Antibody Fv variants against an archaeal Alba-like protein

The target is the DNA/RNA-binding protein Alba-like domain-containing protein from Archaea.

Target sequence: MQFTTQNAPEVMIKARGKFIARAVDVAEVASKRFLENNVEVKNLKIDSEEFENKEGKKVRVSTIEITLAKK

Starting Fv, numbered sequentially along each chain: VH: QVQLQQSGPRLVRPSQTLSLTCAISGDSGDKLLVLESWIRQSPSRGLEWLGRTVPKFPRLDDYAVSVKSRITVNPDTSRNQFTLQLNSVTPEDTALYYCARRDFLEGDTIEVKFYWGQGTLVTVSS VL: QSALTQPASVSGSPGQSITISCTGTSSDIGGYNFVSWYQQHPDKAPKVLLYEVSKRPSGVSSRFSGSKSGNTASLTISGLQAEDQADYHCSSLDSSSHVVFGGGTKLTVL

The predicted pose of the binder on its target:
């Protein structure tokens, strides 16, 4: 799970595979349980990545990018 | 078990900077989000929220309008502490200052824990 | 003026239920579900009793309950005990996601 700052005042949360649930929880807490009126989920991108696992096989895993922004 | 211990001066001269430190001990476990805050209390104004920091998302830091031009709240995770700086103080800044922390814990349910420092009475006078 | 209005004092006898009100506006209590309640004994830091209107942190007695209707939040203490004698504060987030407090209520147990 990765956190990056893009343009002010946006924050991007990126996650893949089993970490997607945690990314959604972080976004939900930040936007709904702490800063409900000041922060919103501005964009949501669902995709996948392909990479080679340690056995040398190509695998595909779900990814999510969640953009949080001040209103 | 998380504990917050405050330190800083009890007397500050007008026009100077009030600096307080909140040290964090016993911190363990996975956190989804941590909020660090300063609140002060005086007989004339009661409890007054001064500001917050969100260490994972510093752009979500915010401060009360009444002090916004004079205040900085800084996380310092490398030293397990966070600080308050309030510039250009006047006698109206005399108050009991508290640090506080709110933790959102990772899990199937998102449990919330609250921690407060012991308070630091700060007098601003010449 | 406090952003949120609480009665200055309330009183009750052991075993009774009492309710402390906290009134704001549609821009804070009425618009969002971020009411918190704090108990403060003399010379002690506040302790969170309730958050998000009605949720209790672990370790807080079920005698404390919270609700809201319109712009008014309520803390109810059932089965009043002597150790409940304290100051009680409410807070809410406002439309700027800043924290605003009530003026506080002194509870006397008779």
């Amino acid at each position: 799970m990765q956190f990056t700052t893009q343009n002010a005042p946006e924050v991007m949360i990126k996650a893949r595979g089993k970490f997607i649930a945690r990314a959604v929880d972080v976004a939900e807490v930040a936007s709904k349980r702490f800063l409900e009126n000041n922060v919103e989920v501005k964009n949501l991108k669902i995709d996948s990545e392909e990479f080679e696992n340690k056995e040398g096989k190509k695998v595909r895993v779900s990814t999510i990018e969640i953009t949080l922004a001040k209103k | 078990q998380v504990q917050l211990q405050q330190s800083g001066p009890r007397l500050v001269r007008p026009s100077q900077t009030l600096s307080l430190t909140c040290a964090i001990s016993g911190d363990s476990g996975d956190k989804l989000l941590v909020l660090e805050s300063w609140i002060r209390q005086s007989p004339s104004r009661g409890l007054e929220w001064l500001g917050r920091t969100v260490p994972k998302f510093p752009r979500l830091d915010d401060y009360a309008v009444s002090v916004k031009s004079r205040i900085t709240v800084n996380p310092d995770t490398s030293r397990n502490q966070f600080t308050l700086q309030l510039n250009s103080v006047t006698p109206e800044d005399t108050a009991l200052y508290y640090c506080a922390r709110r933790d959102f814990l990772e899990g199937d349910t998102i449990e919330v824990k609250f921690y407060w420092g012991q308070g630091t009475l700060v007098t601003v006078s010449s | 003026q406090s952003a949120l209005t609480q009665p200055a004092s309330v009183s009750g006898s052991p075993g009774q239920s009492i309710t402390i009100s906290c009134t704001g506006t549609s821009s804070d209590i009425g618009g969002y579900n971020f009411v918190s309640w704090y108990q403060q004994h003399p010379d002690k830091a506040p302790k969170v009793l309730l958050y998000e209107v009605s949720k209790r942190p672990s370790g807080v007695s079920s005698r404390f309950s919270g609700s809201k209707s319109g712009n008014t939040a309520s803390l109810t203490i059932s089965g009043l005990q002597a150790e409940d004698q304290a100051d009680y504060h409410c807070s809410s987030l406002d439309s700027s996601s800043h924290v605003v407090f009530g003026g506080g209520t002194k509870l006397t147990v008779l």

Every structure and every effect on binding described here is a computed prediction, not a measurement.

The first round makes the replacement VL F34Y, and predicted binding is unchanged. The tyrosine stays against target K32, R33 and E36 and adds hydrogen bonds to E36 and the K32 backbone, but loses touch with target F34. These changes may offset one another, and the starting Fv remains the parent sequence.

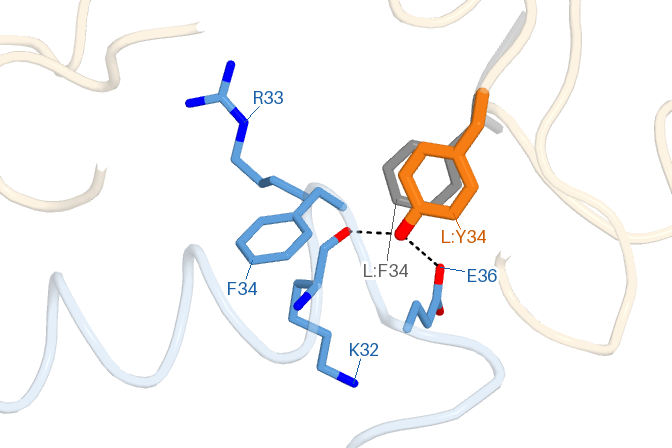
VL F34Y, with the old side chain in gray, the new one in orange, and target K32, R33, F34 and E36 in blue. The close-ups each come from a single predicted structure, whose polar contacts are dashed; the text goes by what most predictions agree on, which may be fewer bonds.

VH R59F, in CDR-H2, comes out ahead in the prediction. The arginine offers only a backbone hydrogen bond to target K70. Phenylalanine keeps that bond and lies across target P9, V11, L68, A69 and K70, while nearby VH F57 reaches target L68. This largely nonpolar patch, mostly on strands, probably suits a hydrophobic side chain better than a charged one. The replacement is carried forward.

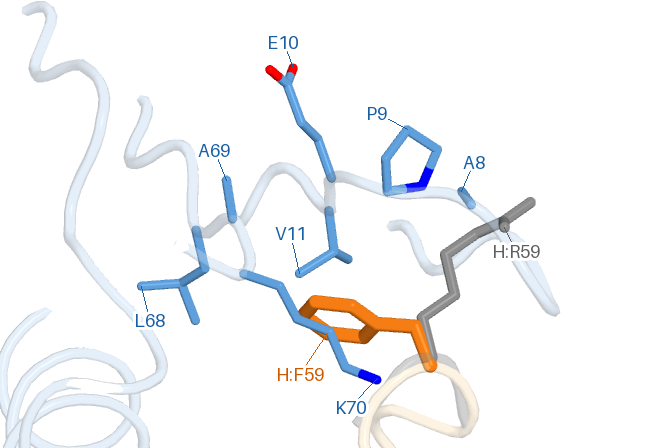
VH R59F beside target A8, P9, E10, V11, L68, A69 and K70.

With VH R102E, in CDR-H3, predicted binding is greatly improved. The arginine has no stable partner on the target, whereas glutamate forms a salt bridge with R33 on the target helix. VH L33 and L35 also close in on R33, though VH F59 loses its hydrogen bond to target K70. Putting a complementary charge beside R33 is the likely source of the gain, and VH E102 joins the parent sequence.

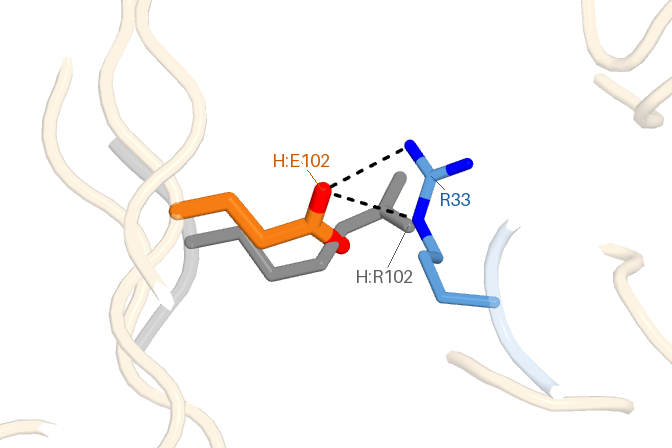
VH R102E beside target R33.

VH E102G is far inferior by the score. Glycine makes no lasting contact with the target, so the salt bridge goes, and VH L33 and L35 come away from target R33 as well. Since glycine also lacks the original positive charge, this suggests that the acid itself matters, beyond simply removing arginine. The glutamate stays.

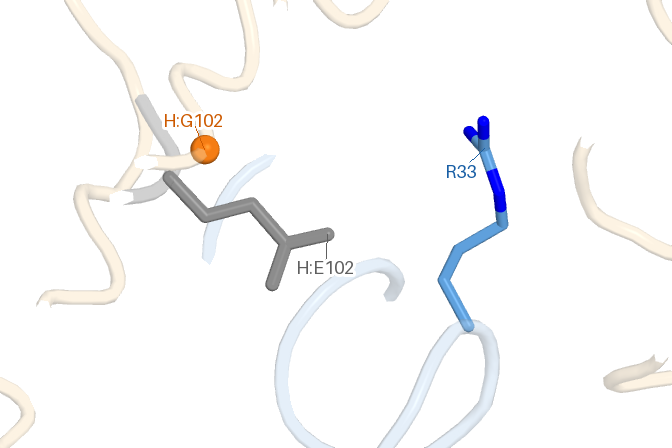
VH E102G beside target R33.

VH F59Y comes out level with the parent sequence. Tyrosine still covers target P9, E10, V11 and K70, but exchanges the packing against A8, L68 and A69 for a hydrogen bond to the L68 backbone. The patch seems to accommodate a hydroxyl without rewarding it, and phenylalanine is retained.

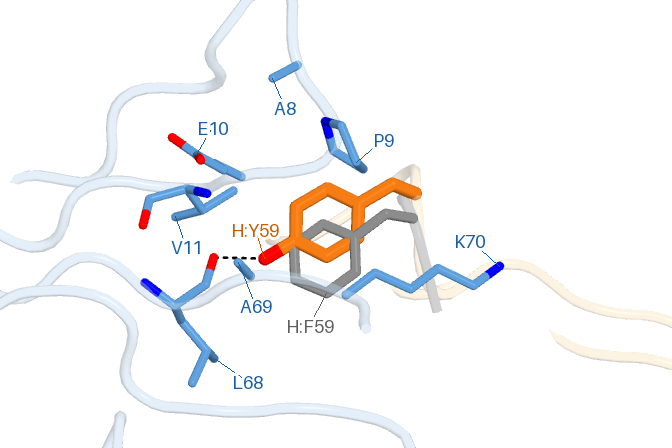
VH F59Y with target A8, P9, E10, V11, L68, A69 and K70.

VH F59N falls far behind in the prediction and is dropped. Asparagine touches target T5 and hydrogen bonds to the backbone of target E10, but gives up the packing that the ring provides. VH F57 also loses target L68. A small polar amide apparently cannot make up for leaving this nonpolar surface uncovered.

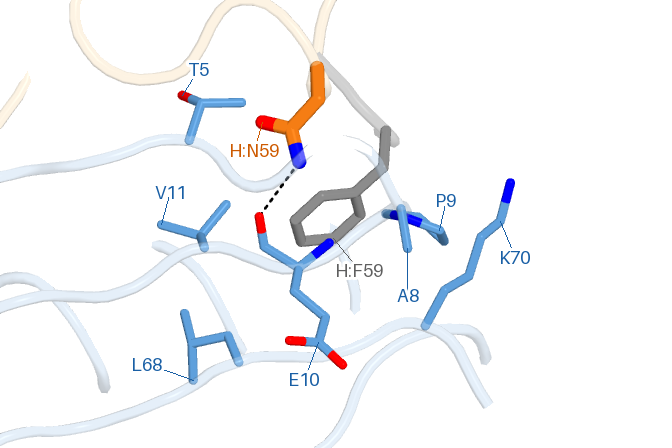
VH F59N with target T5, A8, P9, E10, V11, L68 and K70.

After VH F59L, predicted binding is essentially unchanged. Leucine holds on to target P9, V11, A69 and K70, though not A8, E10 or L68. Read alongside the asparagine result, this points to hydrophobic bulk being more important here than aromaticity. The parent sequence keeps its phenylalanine.

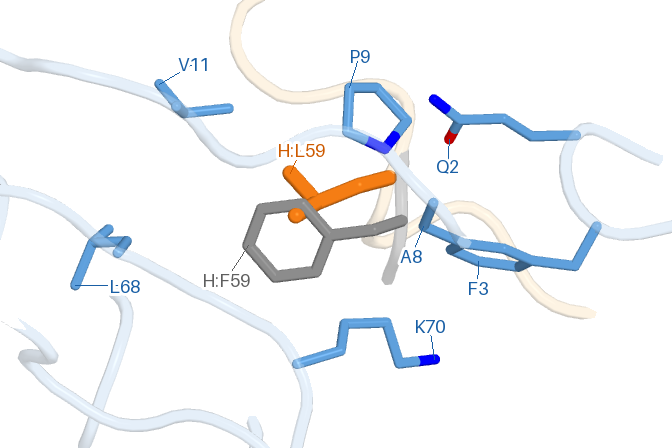
VH F59L with target Q2, F3, A8, P9, V11, L68 and K70.

The next round, VL S96M in CDR-L3, is a tie by the score. Serine and methionine alike only graze N38 in a target loop, so the longer side chain seems to find nothing to bury itself against. Serine remains.

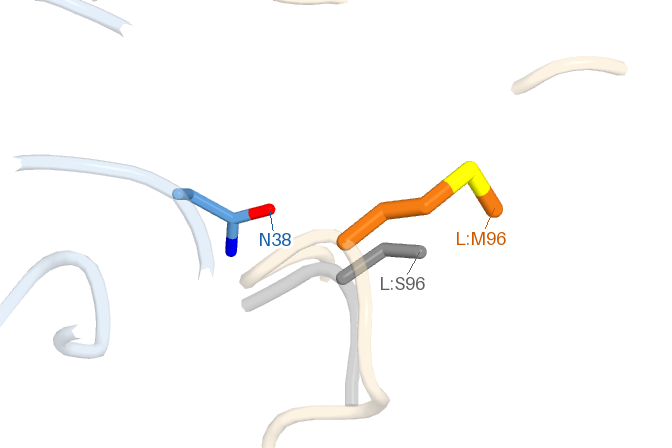
VL S96M beside target N38.

In the same CDR, VL L93F reduces predicted binding. The ring meets target R33 and L35 just as leucine does, but VL S97 loses its contact with target L35, while VH F57 gains one with target A30. The bulkier side chain may disturb how CDR-L3 sits against the target, and it is not kept.

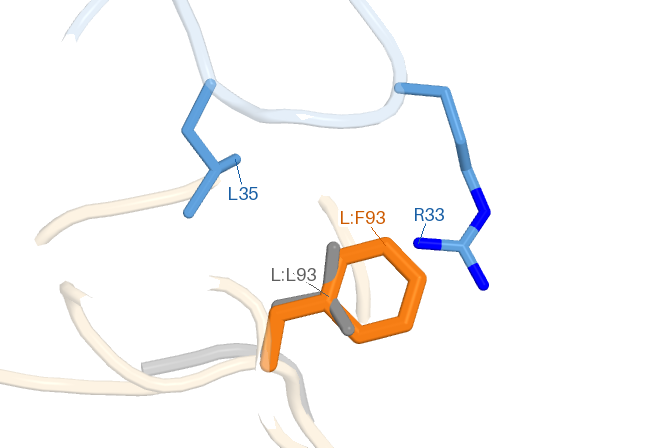
VL L93F with target R33 and L35.

VL L93E comes out behind in the prediction. Glutamate forms a salt bridge with target R33, but the leucine's packing against target R33 and L35 is lost. VL S97 also comes off target F34 and L35, and VL F34 off target K32. With VH E102 already paired to target R33, another acid probably adds less than a well-fitting nonpolar side chain, so leucine stays.

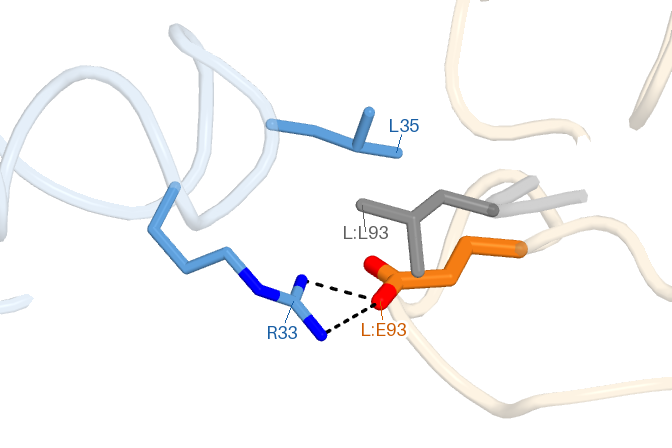
VL L93E with target R33 and L35.

VH F59I is on a par with the parent sequence by the score and is not adopted. Isoleucine covers less of the patch than phenylalanine, resting against target P9, E10 and K70, and it recovers the backbone hydrogen bond to K70. That fits a position able to accept hydrophobic side chains of several shapes.

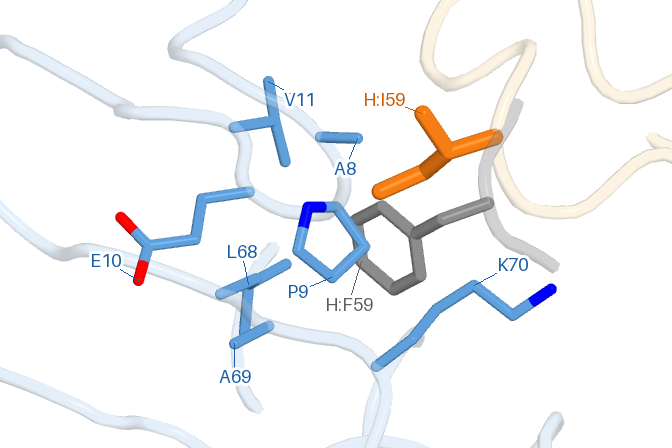
VH F59I with target A8, P9, E10, V11, L68, A69 and K70.

VL F34W, in CDR-L1, leaves predicted binding unchanged. Tryptophan preserves the contacts with target K32, R33 and L35 and adds a hydrogen bond to the K32 backbone. As with tyrosine, the added polar interaction brings no clear benefit, suggesting that any of these rings will serve. Phenylalanine is kept.

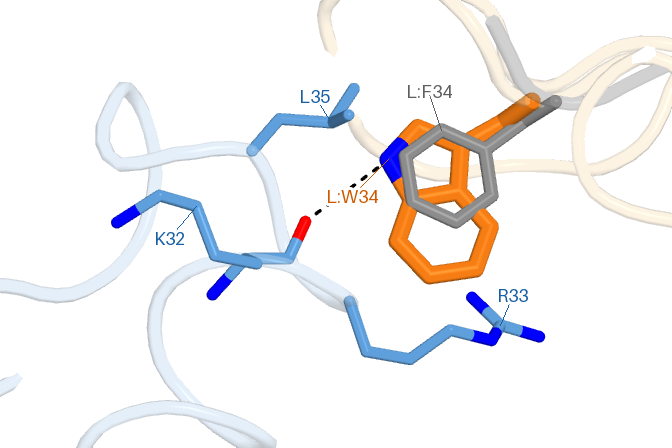
VL F34W with target K32, R33 and L35.

VL S96N comes out neither ahead nor behind in the prediction. Asparagine could in principle hydrogen bond to target N38, but like serine it only brushes that residue. The parent sequence stands.

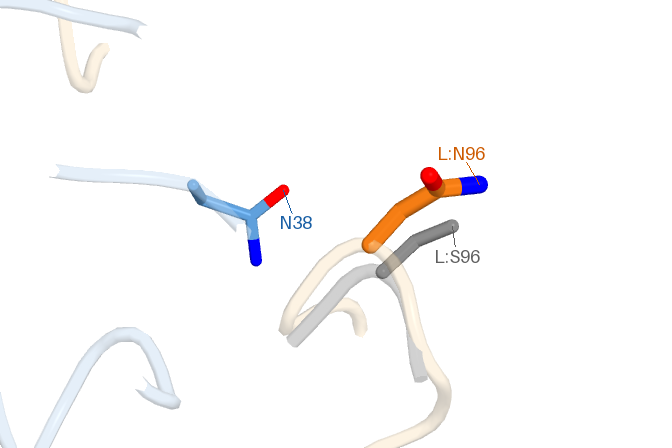
VL S96N beside target N38.

VH L35I, in CDR-H1, is superior by the score and enters the parent sequence. Both isomers lie against target R33 and F34, and the only new contact is elsewhere, between VH F57 and target A30. The beta-branched side chain may seat VH a little differently on the helix, but the contacts do not really explain the gain.

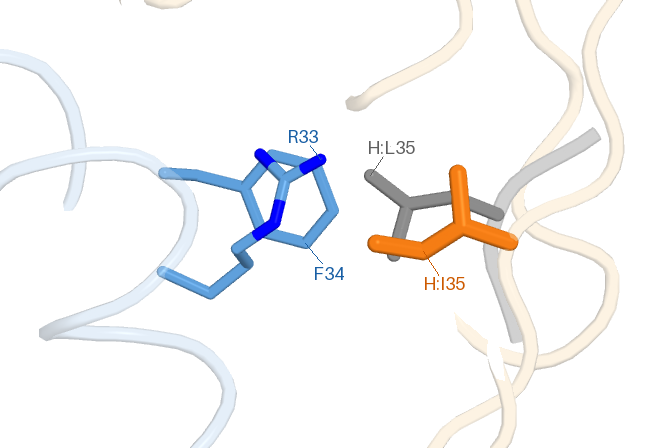
VH L35I with target R33 and F34.

VL S96N is then tried on this new parent sequence, and predicted binding is again unchanged. Either residue makes only glancing contact with target N38, so serine stays in place.

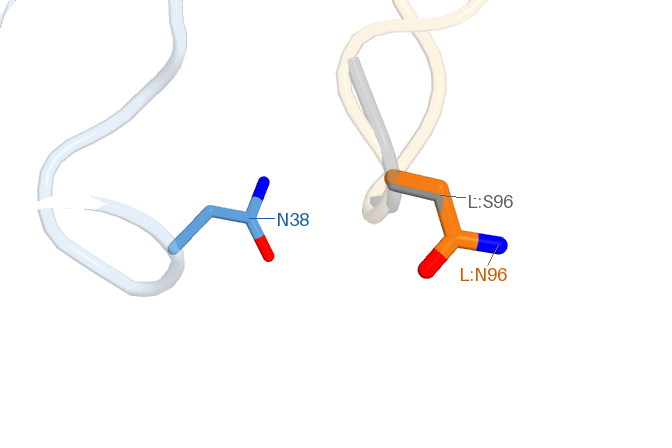
VL S96N shown with target N38.

VH K56Q, in CDR-H2, comes out even in the prediction and is not carried forward. Glutamine leans on target F3 as lysine does, which suggests that the positive charge is dispensable. Elsewhere VH L33 gains target A30, while VH K31 loses its backbone hydrogen bond to target R22.

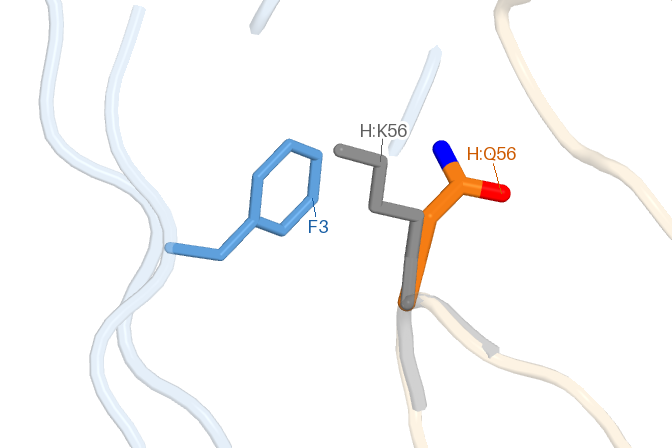
VH K56Q beside target F3.

For VH K31H, in CDR-H1, predicted binding is about the same. The hydrogen bond to target R22 is made through the backbone and survives the replacement, which may be why the side chain matters little. VH L32 takes over from VH D30 in lying against R22. Lysine is retained.

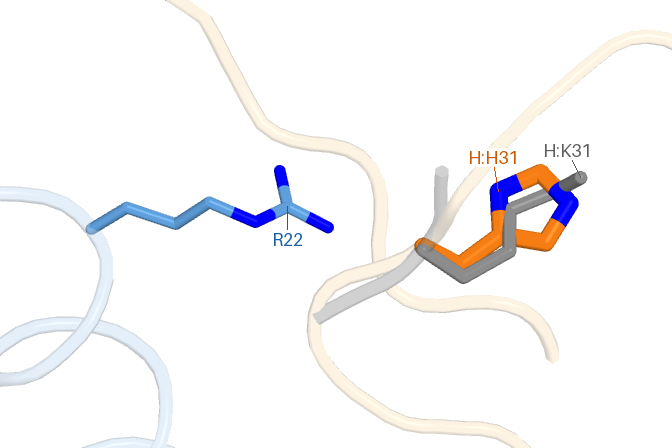
VH K31H beside target R22.

With VH E102H, predicted binding is sharply reduced. Histidine forms no salt bridge with target R33 and only skims target F34, while VH L33 and I35 lose their hold on R33. Glycine gives a similar pattern, supporting the view that the negative charge secures this arginine and the packing around it. The glutamate stays.

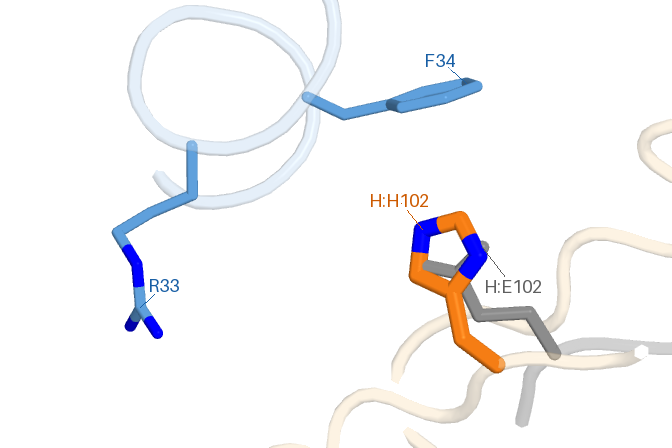
VH E102H with target R33 and F34.

The best design in the series carries VH L35I, R59F and R102E, with VL unaltered. It comes out far ahead of the starting Fv in the prediction, and its interface is modelled with confidence.

Final sequence: VH: QVQLQQSGPRLVRPSQTLSLTCAISGDSGDKLLVIESWIRQSPSRGLEWLGRTVPKFPFLDDYAVSVKSRITVNPDTSRNQFTLQLNSVTPEDTALYYCAREDFLEGDTIEVKFYWGQGTLVTVSS VL: QSALTQPASVSGSPGQSITISCTGTSSDIGGYNFVSWYQQHPDKAPKVLLYEVSKRPSGVSSRFSGSKSGNTASLTISGLQAEDQADYHCSSLDSSSHVVFGGGTKLTVL

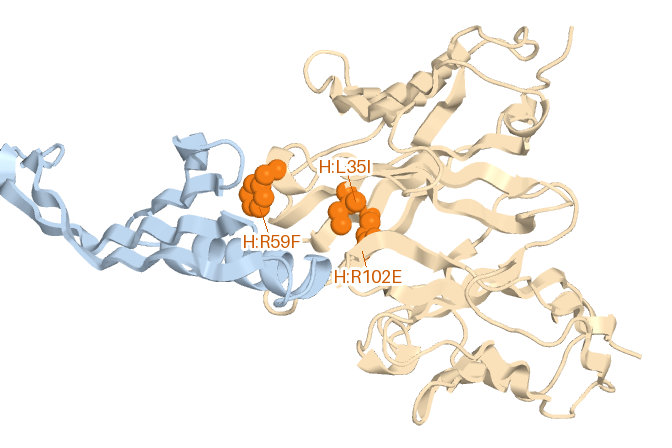
The whole final complex, with the target in pale blue, the binder in pale orange and the side chains that differ from the start as orange spheres.

For this target, the predictions favor above all an acid at VH 102, paired with target R33. Glutamate is far superior there to arginine, glycine or histidine. Nonpolar residues surround that pair, with VH L33, I35 and F104 and VL F34 and L93 covering the target between V29 and L35. Isoleucine is preferred to leucine at VH 35, leucine is the best residue tried at VL 93, and phenylalanine, tyrosine or tryptophan will do at VL 34.

The predictions also favor hydrophobic cover for the target's strands. VH F57, never varied here, spans strand and helix residues, and VH 59 does about equally well with phenylalanine, tyrosine, leucine or isoleucine. VH D30 and E106 form modelled salt bridges with target R22, though their contribution is untested, and the replacements tried at VH 31, VH 56 and VL 96 make little difference. The things to avoid, by these predictions, are losing the acid at VH 102, placing a charged or small polar residue like arginine or asparagine at VH 59, and trading the leucine at VL 93 for a larger ring or another salt bridge.